# Notebook: a nanobody against a Glomeraceae concanavalin A-like lectin/glucanase domain protein

Target, a Concanavalin A-like lectin/glucanase domain-containing protein from Glomeraceae: MKKFFVKEFYEIISEPIKLKEKQCITVQHVELPEVDDELSVTLRIKLKSHYSDWATIFRKGGGNERERLVRTPGLFLHANNSKLYPRFTGNWNDNVGINTVGDRLLLNKWYHITYTLSDTEKRMDIFINGVWTAFYAIENVQMHRVKFNDKQLDIGWCVDGEIRHDFS

Starting design, a nanobody (VHH), numbered sequentially along the chain: EVQLQESGGGLVQAGGSLRLSCAASGSLFNVNYSGWYRQAPGKQREVVAVITNRGRIFYVDSVKGRFTISRDNAKNTVYLQMNSLKPEDTAVYYCNVGFLDDDNREEWGKGTLVTVSS

Here is the predicted structure of the unmutated complex.
């Protein structure tokens, strides 16, 4: 059973927007629904170009050096080929998740993407256009926990310091 | 090092059954999960069934109650029992495994074709 981000739907972006390099939307933690053990993010995206470096679709985490690896939730694109790279931070590893989600995203095509993460069910799942396309299972259920955070949600490419160079 | 080989695909009439096997060439000791995916021509590859090393099992809704995933550690083999097959189950079926010691490592088989005729 798929759980929503909150008891009722919360819409962050209600109309299509264009985000260029180093442009983003920041949503403060207090503006977001509370998250206990599970979250879900649904979005539609159309790429106009492939970026020659890693790109961020969304990331919830801090901006200082200690927090730059925090990414619960986090969804990125691989450099050059724009394959989805869904991630989260656990208490055992700052960058956990799925390495390859299907084929690369094509330019000028709308995709409906759903990212789900559950510390209760110990899993992450990715749906593309309603199809269950990839998963990650947290198997050390006694020791490994998802680390949720109280940091801002960045959509698109905000201030891109060392975070873009530290993942992989 | 683990290499995976699927077998058991073929042509079957609707309502019939098939059992797919995924044999590993190496030890599955360090495997976190094993799974089956399928891809029909022109379609997105989808997850069908997953079994973890602790025996947690997940299915896509469209096969729930009809397919059963299992694992035989002594034989280093993962199975998919497919009952009550439908034409929409026609696809190439792939097995894959993920590893406990490397969250970023996975291995894939080459696939086995299942064709369900009406």
């Amino acid at each position: 059973m798929k759980k929503f981000f909150v008891k009722e739907f919360y819409e962050i972006i209600s109309e299509p927007i264009k985000l260029k390099e180093k442009q983003c939307i920041t949503v403060q933690h207090v503006e977001l629904p509370e998250v206990d053990d599970e979250l879900s993010v649904t979005l539609r995206i159309k790429l106009k170009s492939h970026y020659s470096d890693w790109a961020t679709i969304f990331r919830k985490g801090g901006g200082n050096e200690r927090e730059r690896l925090v990414r619960t939730p986090g969804l990125f694109l691989h450099a050059n080929n724009s394959k989805l790279y869904p991630r989260f931070t656990g208490n055992w590893n700052d960058n956990v998740g799925i390495n390859t989600v299907g084929d690369r995203l094509l330019l000028n095509k709308w995709y409906h993407i759903t990212y789900t993460l559950s510390d209760t069910e110990k899993r992450m799942d990715i749906f593309i256009n309603g199809v269950w396309t990839a998963f990650y299972a947290i198997e050390n259920v006694q020791m490994h926990r998802v680390k949720f955070n109280d940091k801002q949600l960045d959509i698109g490419w905000c201030v891109d310091g060392e975070i873009r160079h530290d993942f992989s | 090092e683990v290499q995976l080989q699927e077998s058991g695909g073929g042509l079957v009439q609707a309502g019939g059954s098939l059992r797919l096997s995924c044999a590993a060439s190496g030890s599955l000791f360090n495997v976190n999960y094993s799974g089956w995916y399928r891809q029909a021509p022109g379609k997105q590859r989808e997850v069908v069934a997953v079994i973890t090393n602790r025996g947690r099992i997940f299915y896509v809704d469209s096969v729930k109650g009809r397919f059963t995933i299992s694992r035989d550690n002594a034989k280093n083999t993962v199975y998919l029992q497919m009952n009550s097959l439908k034409p929409e189950d026609t696809a190439v079926y792939y097995c894959n495994v993920g590893f406990l010691d490397d969250d970023n490592r996975e291995e894939w088989g080459k696939g086995t074709l299942v064709t369900v005729s009406s």

Nothing here was measured in a lab: the structures are computed, and each effect was called from how a structure prediction model scored the interface.

## R56F

Let's talk about R56F. It is predicted to hurt binding to the target, and by a large margin. In the starting design, which is the first current lead, binder R56 sits in CDR2. Its side chain hydrogen-bonds to the target backbone at E121, K122 and I138 and forms a salt bridge with target E139. The mutant gives no reliable pose. Phenylalanine has neither the charge nor the polar groups for those contacts, which probably explains the drop. The current lead keeps R56.

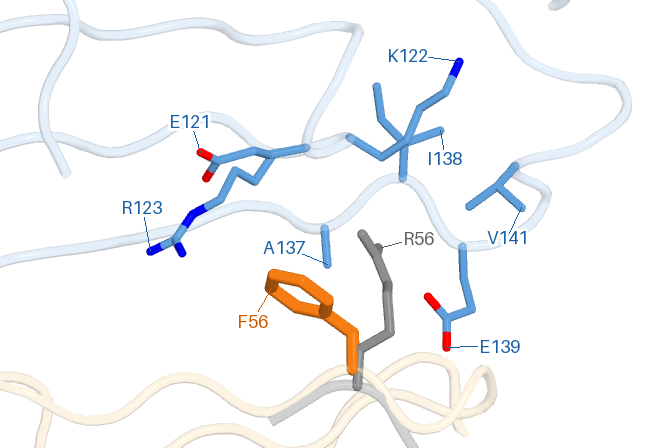
R56F laid onto the earlier design's pose, with the old side chain gray, the new one orange, and target residues E121, K122, R123, A137, I138, E139 and V141 blue. Each close-up shows one of several predicted models, with close polar atoms joined by dashes; a bond that most other predictions lack is treated as absent in the text.

## R56K

With R56K, the predicted association of this binder with the target seems to deteriorate sharply. This swap keeps the positive charge at CDR2 position 56, yet the model again can't settle on a trustworthy pose. Charge alone is apparently not enough. Lysine has a single amine where arginine has a broader group with several hydrogen-bonding nitrogens, so it may be unable to replace the whole network. The starting design remains the current lead.

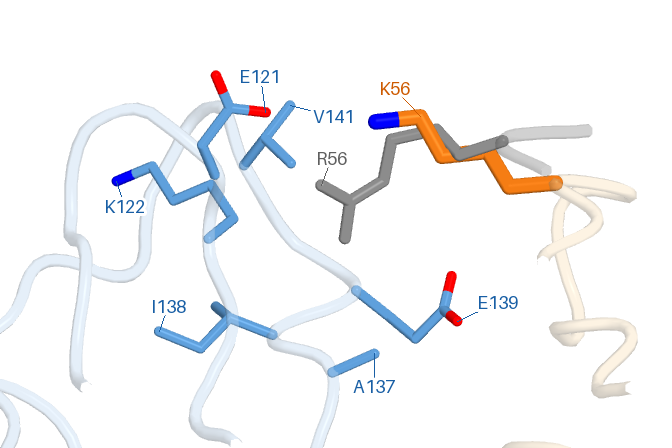
R56K at CDR2, shown with target residues E121, K122, A137, I138, E139 and V141.

## F58G

In the model, F58G renders the binder far less sticky toward the target. Binder F58, near the end of CDR2, lies against target R123. Glycine removes the whole side chain, and the pose is no longer dependable. The likely cost is the lost contact surface, perhaps along with extra backbone flexibility. F58 stays in the current lead.

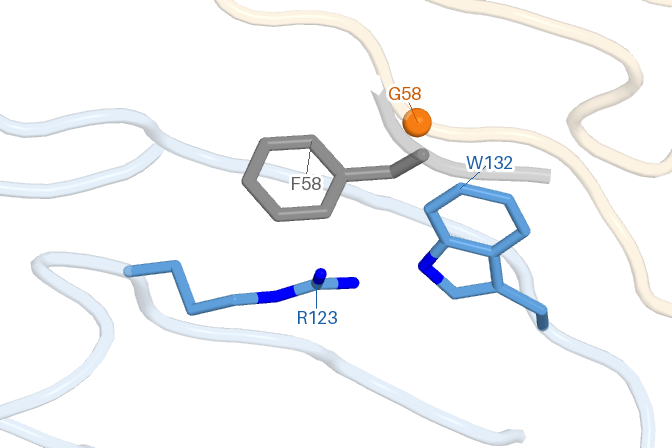
F58G at CDR2, shown with target residues R123 and W132.

## Y33R

My guess is that Y33R weakens binding, going by a plainly worse prediction. Binder Y33, in CDR1, rests against target F135, one aromatic ring near another. In the mutant, R33 has only slight contact with F135. Binder F58 picks up a contact with F135, while framework residue Q44 loses its contact with target V131. A long, charged side chain is probably a poor match for the phenylalanine. The current lead is unchanged.

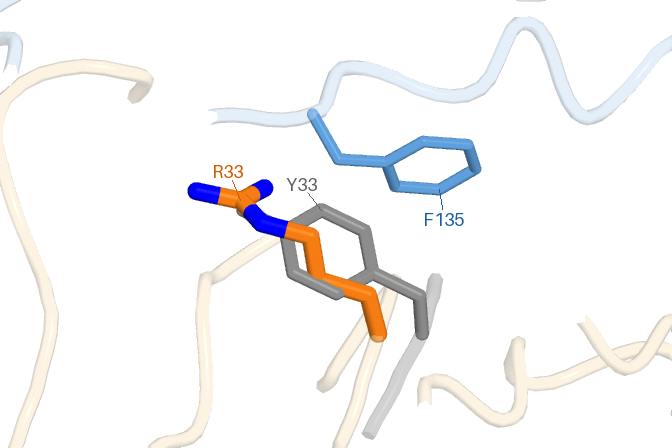
Y33R at CDR1, shown with target residue F135.

## Y33V

Let's talk about Y33V. It isn't predicted to change binding to the target noticeably. Valine is smaller than tyrosine and makes no lasting contact with the target. Elsewhere, binder Q44 gains a hydrogen bond to target T133, but R54's backbone hydrogen bond to E139 and R56's salt bridge with E139 both disappear. These contacts don't fully explain why the prediction holds, though they suggest that the aromatic ring at 33 is dispensable. The mutant is not carried forward.

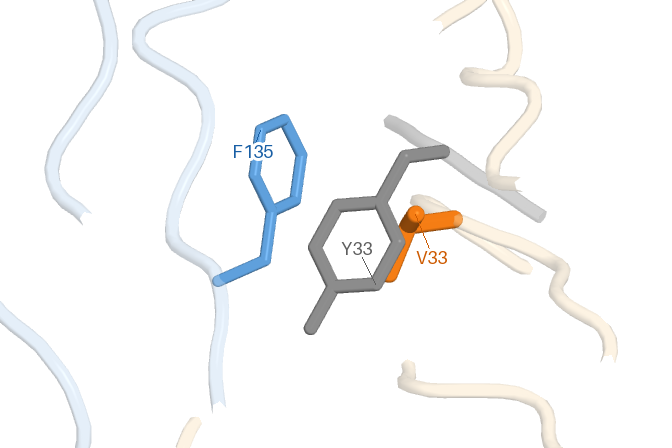
Y33V at CDR1, shown with target residue F135.

## R54K

With R54K, the predicted association of binder and target seems to hold. Binder R54, in CDR2, touches target E139 and also hydrogen-bonds to it through its own backbone. K54 does both as well, and the only listed loss is Q44's contact with V131. One positively charged side chain replaces another, so a near-tie is unsurprising. The current lead keeps R54.

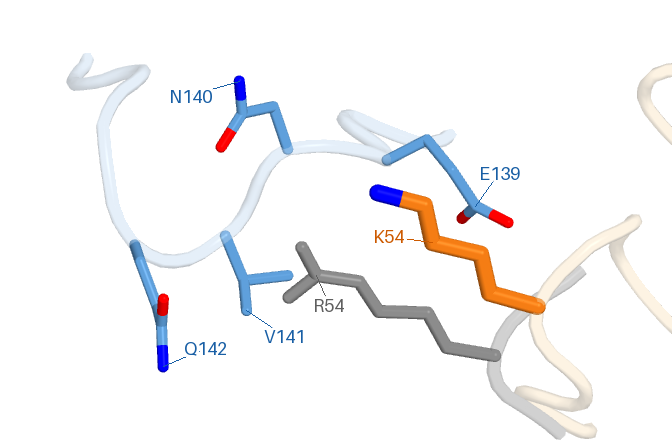
R54K at CDR2, shown with target residues E139, N140, V141 and Q142.

## R54Y

In the model, R54Y renders the binder far less sticky toward the target. This swap puts a bulky aromatic ring where R54 met E139, and no dependable pose comes back. Tyrosine lacks arginine's positive charge, and its rigid ring may fit badly beside E139. Without a reliable pose, that stays a guess. R54 remains in the current lead.

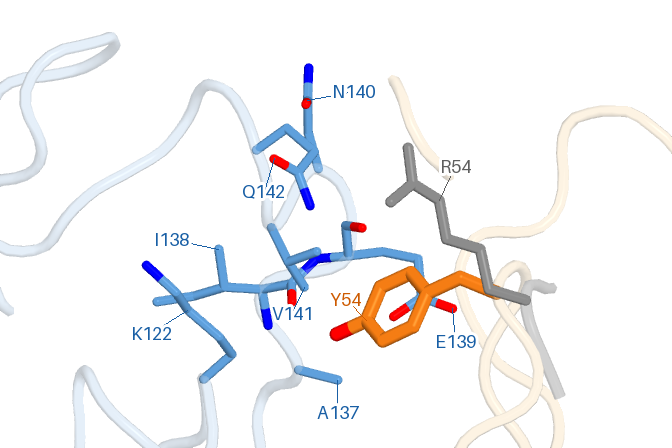
R54Y laid onto the earlier design's pose, with target residues K122, A137, I138, E139, N140, V141 and Q142.

## R54S

My guess is that R54S strengthens binding, since the prediction is clearly better. S54 keeps the backbone hydrogen bond to target E139 and adds one from its side chain. Nearby, binder Q44 trades its contact with V131 for a hydrogen bond to T133. A small polar side chain seems to suit this spot, and the positive charge isn't essential. R54S is carried forward, and the mutant becomes the current lead.

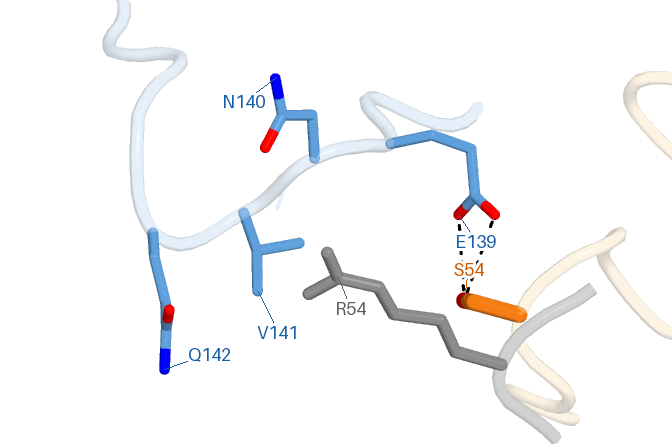
R54S at CDR2, shown with target residues E139, N140, V141 and Q142.

## N104G

Let's talk about N104G. It is predicted to help binding to the target. In the current lead, binder N104, in CDR3, only grazes target N99 and T100. G104 instead forms a backbone-to-backbone hydrogen bond with N99. Binder D102 also gains hydrogen bonds, from its backbone to target R87 and to W92, and V47 reaches A134. Glycine's small size and flexibility may let the loop sit closer. N104G joins R54S in the new current lead.

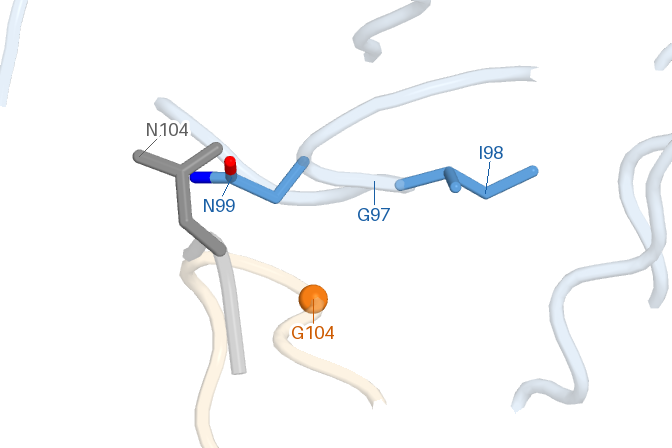
N104G, with the old binder laid onto the new pose and target residues G97, I98 and N99 drawn.

## V50E

With V50E, the predicted association seems to deteriorate badly. Binder V50, in CDR2, makes a greasy contact with target F135. Glutamate brings a negative charge to that spot, and the model finds no reliable pose. Placing a charge against a phenylalanine, with no listed partner to offset it, is the likely problem. The current lead keeps V50.

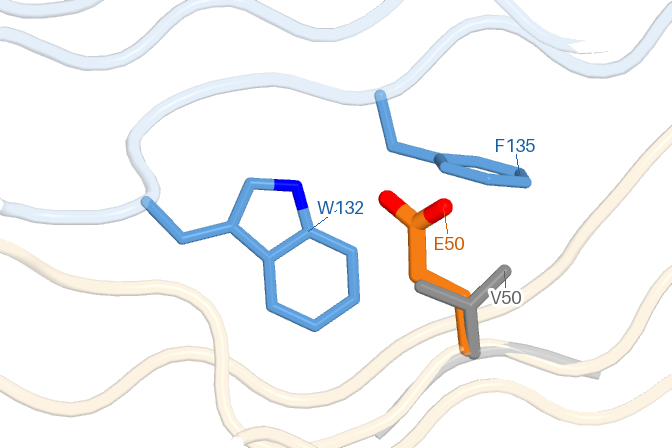
V50E laid onto the earlier design's pose, with target residues W132 and F135.

## Y33Q

In the model, Y33Q renders the binder stickier toward the target, a clear gain. In the current lead, the Y33 side chain hydrogen-bonds to the target backbone at F135. Q33 keeps that bond and adds another to the backbone at A137. Binder Q44 also touches T133, while D102 lets go of N93. An uncharged polar side chain that can hydrogen-bond to the exposed backbone probably suits this position. The new current lead carries R54S, N104G and Y33Q.

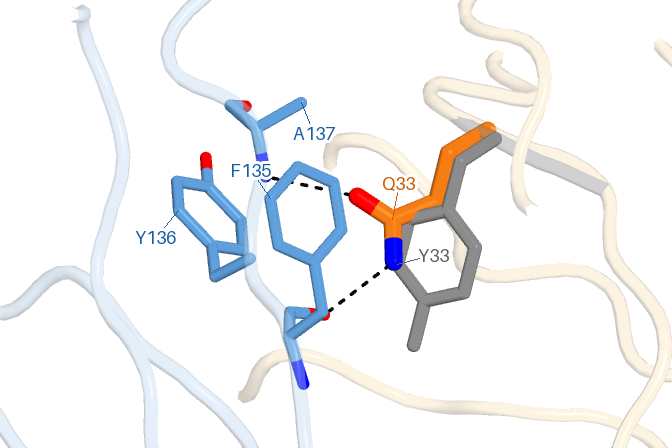
Y33Q at CDR1, shown with target residues F135, Y136 and A137.

## R56N

My guess is that R56N weakens binding, with a large predicted loss. R56 still holds the target backbone at E121, K122 and I138 and pairs with E139. N56 only brushes E139. T52 loses its contact with A137 and N53 its backbone hydrogen bond to E139, while framework residue Q39 gains a hydrogen bond to the target's D103. Asparagine is polar but short and uncharged, so it probably can't cover arginine's contacts. The mutant is set aside.

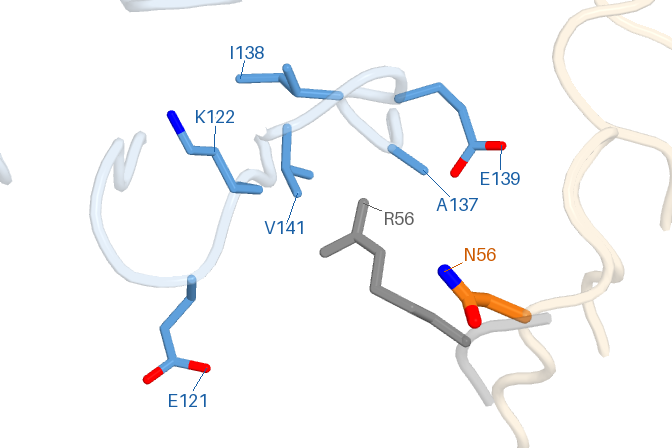
R56N at CDR2, shown with target residues E121, K122, A137, I138, E139 and V141.

## F58E

Let's talk about F58E. It is predicted to leave binding to the target about where it was. F58 now touches both R123 and F135 on the target. E58 still touches F135 and forms a salt bridge with R123. Against that, binder R56 loses its hydrogen bond to the I138 backbone and lies near the like-charged R123, and T52 and N53 each lose a contact. The new charge pairing may offset those losses. The current lead keeps F58.

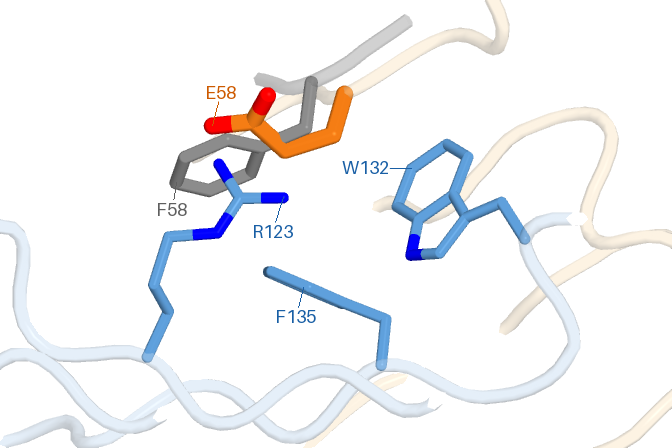
F58E at CDR2, shown with target residues R123, W132 and F135.

## N32Y

With N32Y, the predicted association seems to deteriorate. The side chain of binder N32, in CDR1, hydrogen-bonds to the target backbone at A137. Y32 gives that up and leans on Y136 instead. In CDR3, D102 and D103 both lose backbone hydrogen bonds to target R87. The larger ring probably doesn't make up for the lost hydrogen bonds. N32 stays in the current lead.

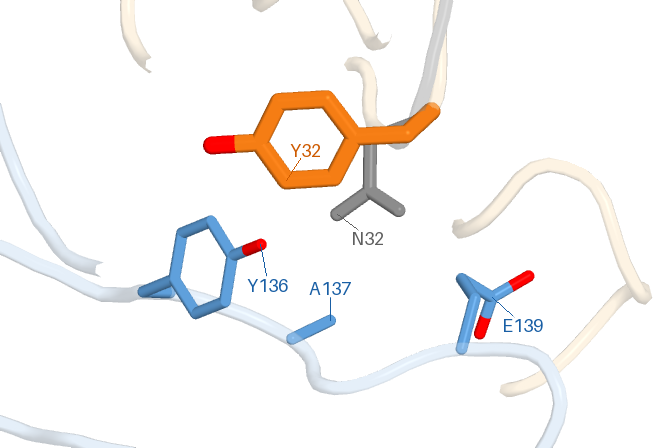
N32Y at CDR1, shown with target residues Y136, A137 and E139.

## F58G on the updated lead

In the model, F58G renders this newer binder far less sticky toward the target. G58 merely grazes W132, so the contacts with R123 and F135 are gone. Binder Q33 and T52 now touch F135, and D102 touches N93, but these gains evidently don't compensate. The simplest reading is that position 58 needs a side chain. F58 is retained.

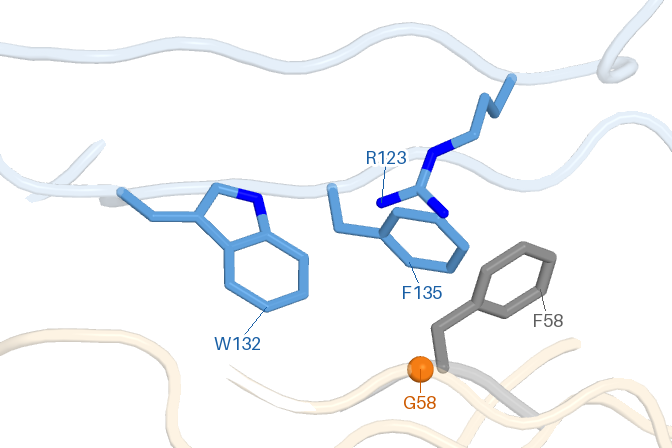
F58G on the updated lead, shown with target residues R123, W132 and F135.

## T52D

My guess is that T52D weakens binding, as the prediction is worse. Binder T52, in CDR2, touches target A137 and E139 and hydrogen-bonds to E139. D52 keeps only the A137 contact. The hydrogen bonds from N53 and S54 to E139 vanish too, though L100 in CDR3 now reaches that residue. Aspartate and glutamate are both negative, so repulsion is a likely cause. The current lead keeps T52.

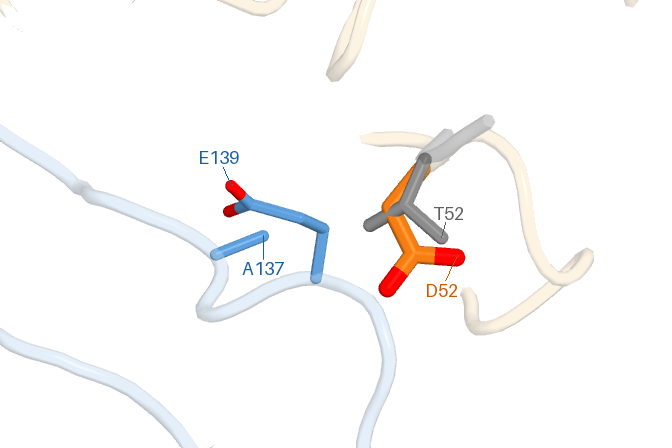
T52D at CDR2, shown with target residues A137 and E139.

## Y59F

Let's talk about Y59F. It isn't predicted to change binding to the target noticeably. Binder Y59, in CDR2, only skims W132, and F59 does the same. The swap removes just a hydroxyl group that had no listed hydrogen bond to the target. Q44 loses its contact with T133, with little apparent effect. The current lead stays as it is.

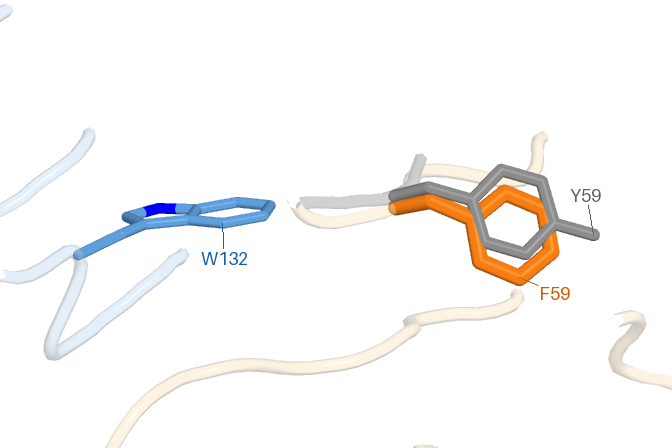
Y59F at CDR2, shown with target residue W132.

## The best design

The overall best carries R54S, N104G and Y33Q, and is predicted to bind far better than the starting design: EVQLQESGGGLVQAGGSLRLSCAASGSLFNVNQSGWYRQAPGKQREVVAVITNSGRIFYVDSVKGRFTISRDNAKNTVYLQMNSLKPEDTAVYYCNVGFLDDDGREEWGKGTLVTVSS

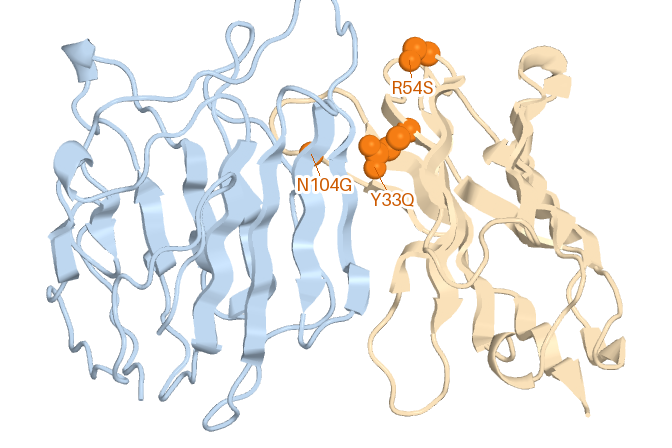
The whole final complex, with the target pale blue, the binder pale orange, and the side chains that differ from the start shown as orange spheres.

## What this target wants from a binder

The predictions favor a CDR2 built around target E139. Keep arginine at 56: phenylalanine, lysine and asparagine all fare far worse. At 54, a small polar serine does best, lysine merely holds, and tyrosine is best avoided. Keep threonine at 52, since an acid there faces E139's like charge.

Around F135, position 50 should stay greasy and uncharged. Position 33 favors glutamine, which can hydrogen-bond to the target backbone; valine is tolerated, but arginine is not favored. Position 58 needs a real side chain, either phenylalanine or a glutamate that can pair with R123, and not glycine. Asparagine at 32 is worth keeping for its bond to the A137 backbone.

In CDR3, glycine at 104 favors backbone pairing with N99, though no other replacement was tried there. Position 59 appears to matter little, at least for tyrosine versus phenylalanine.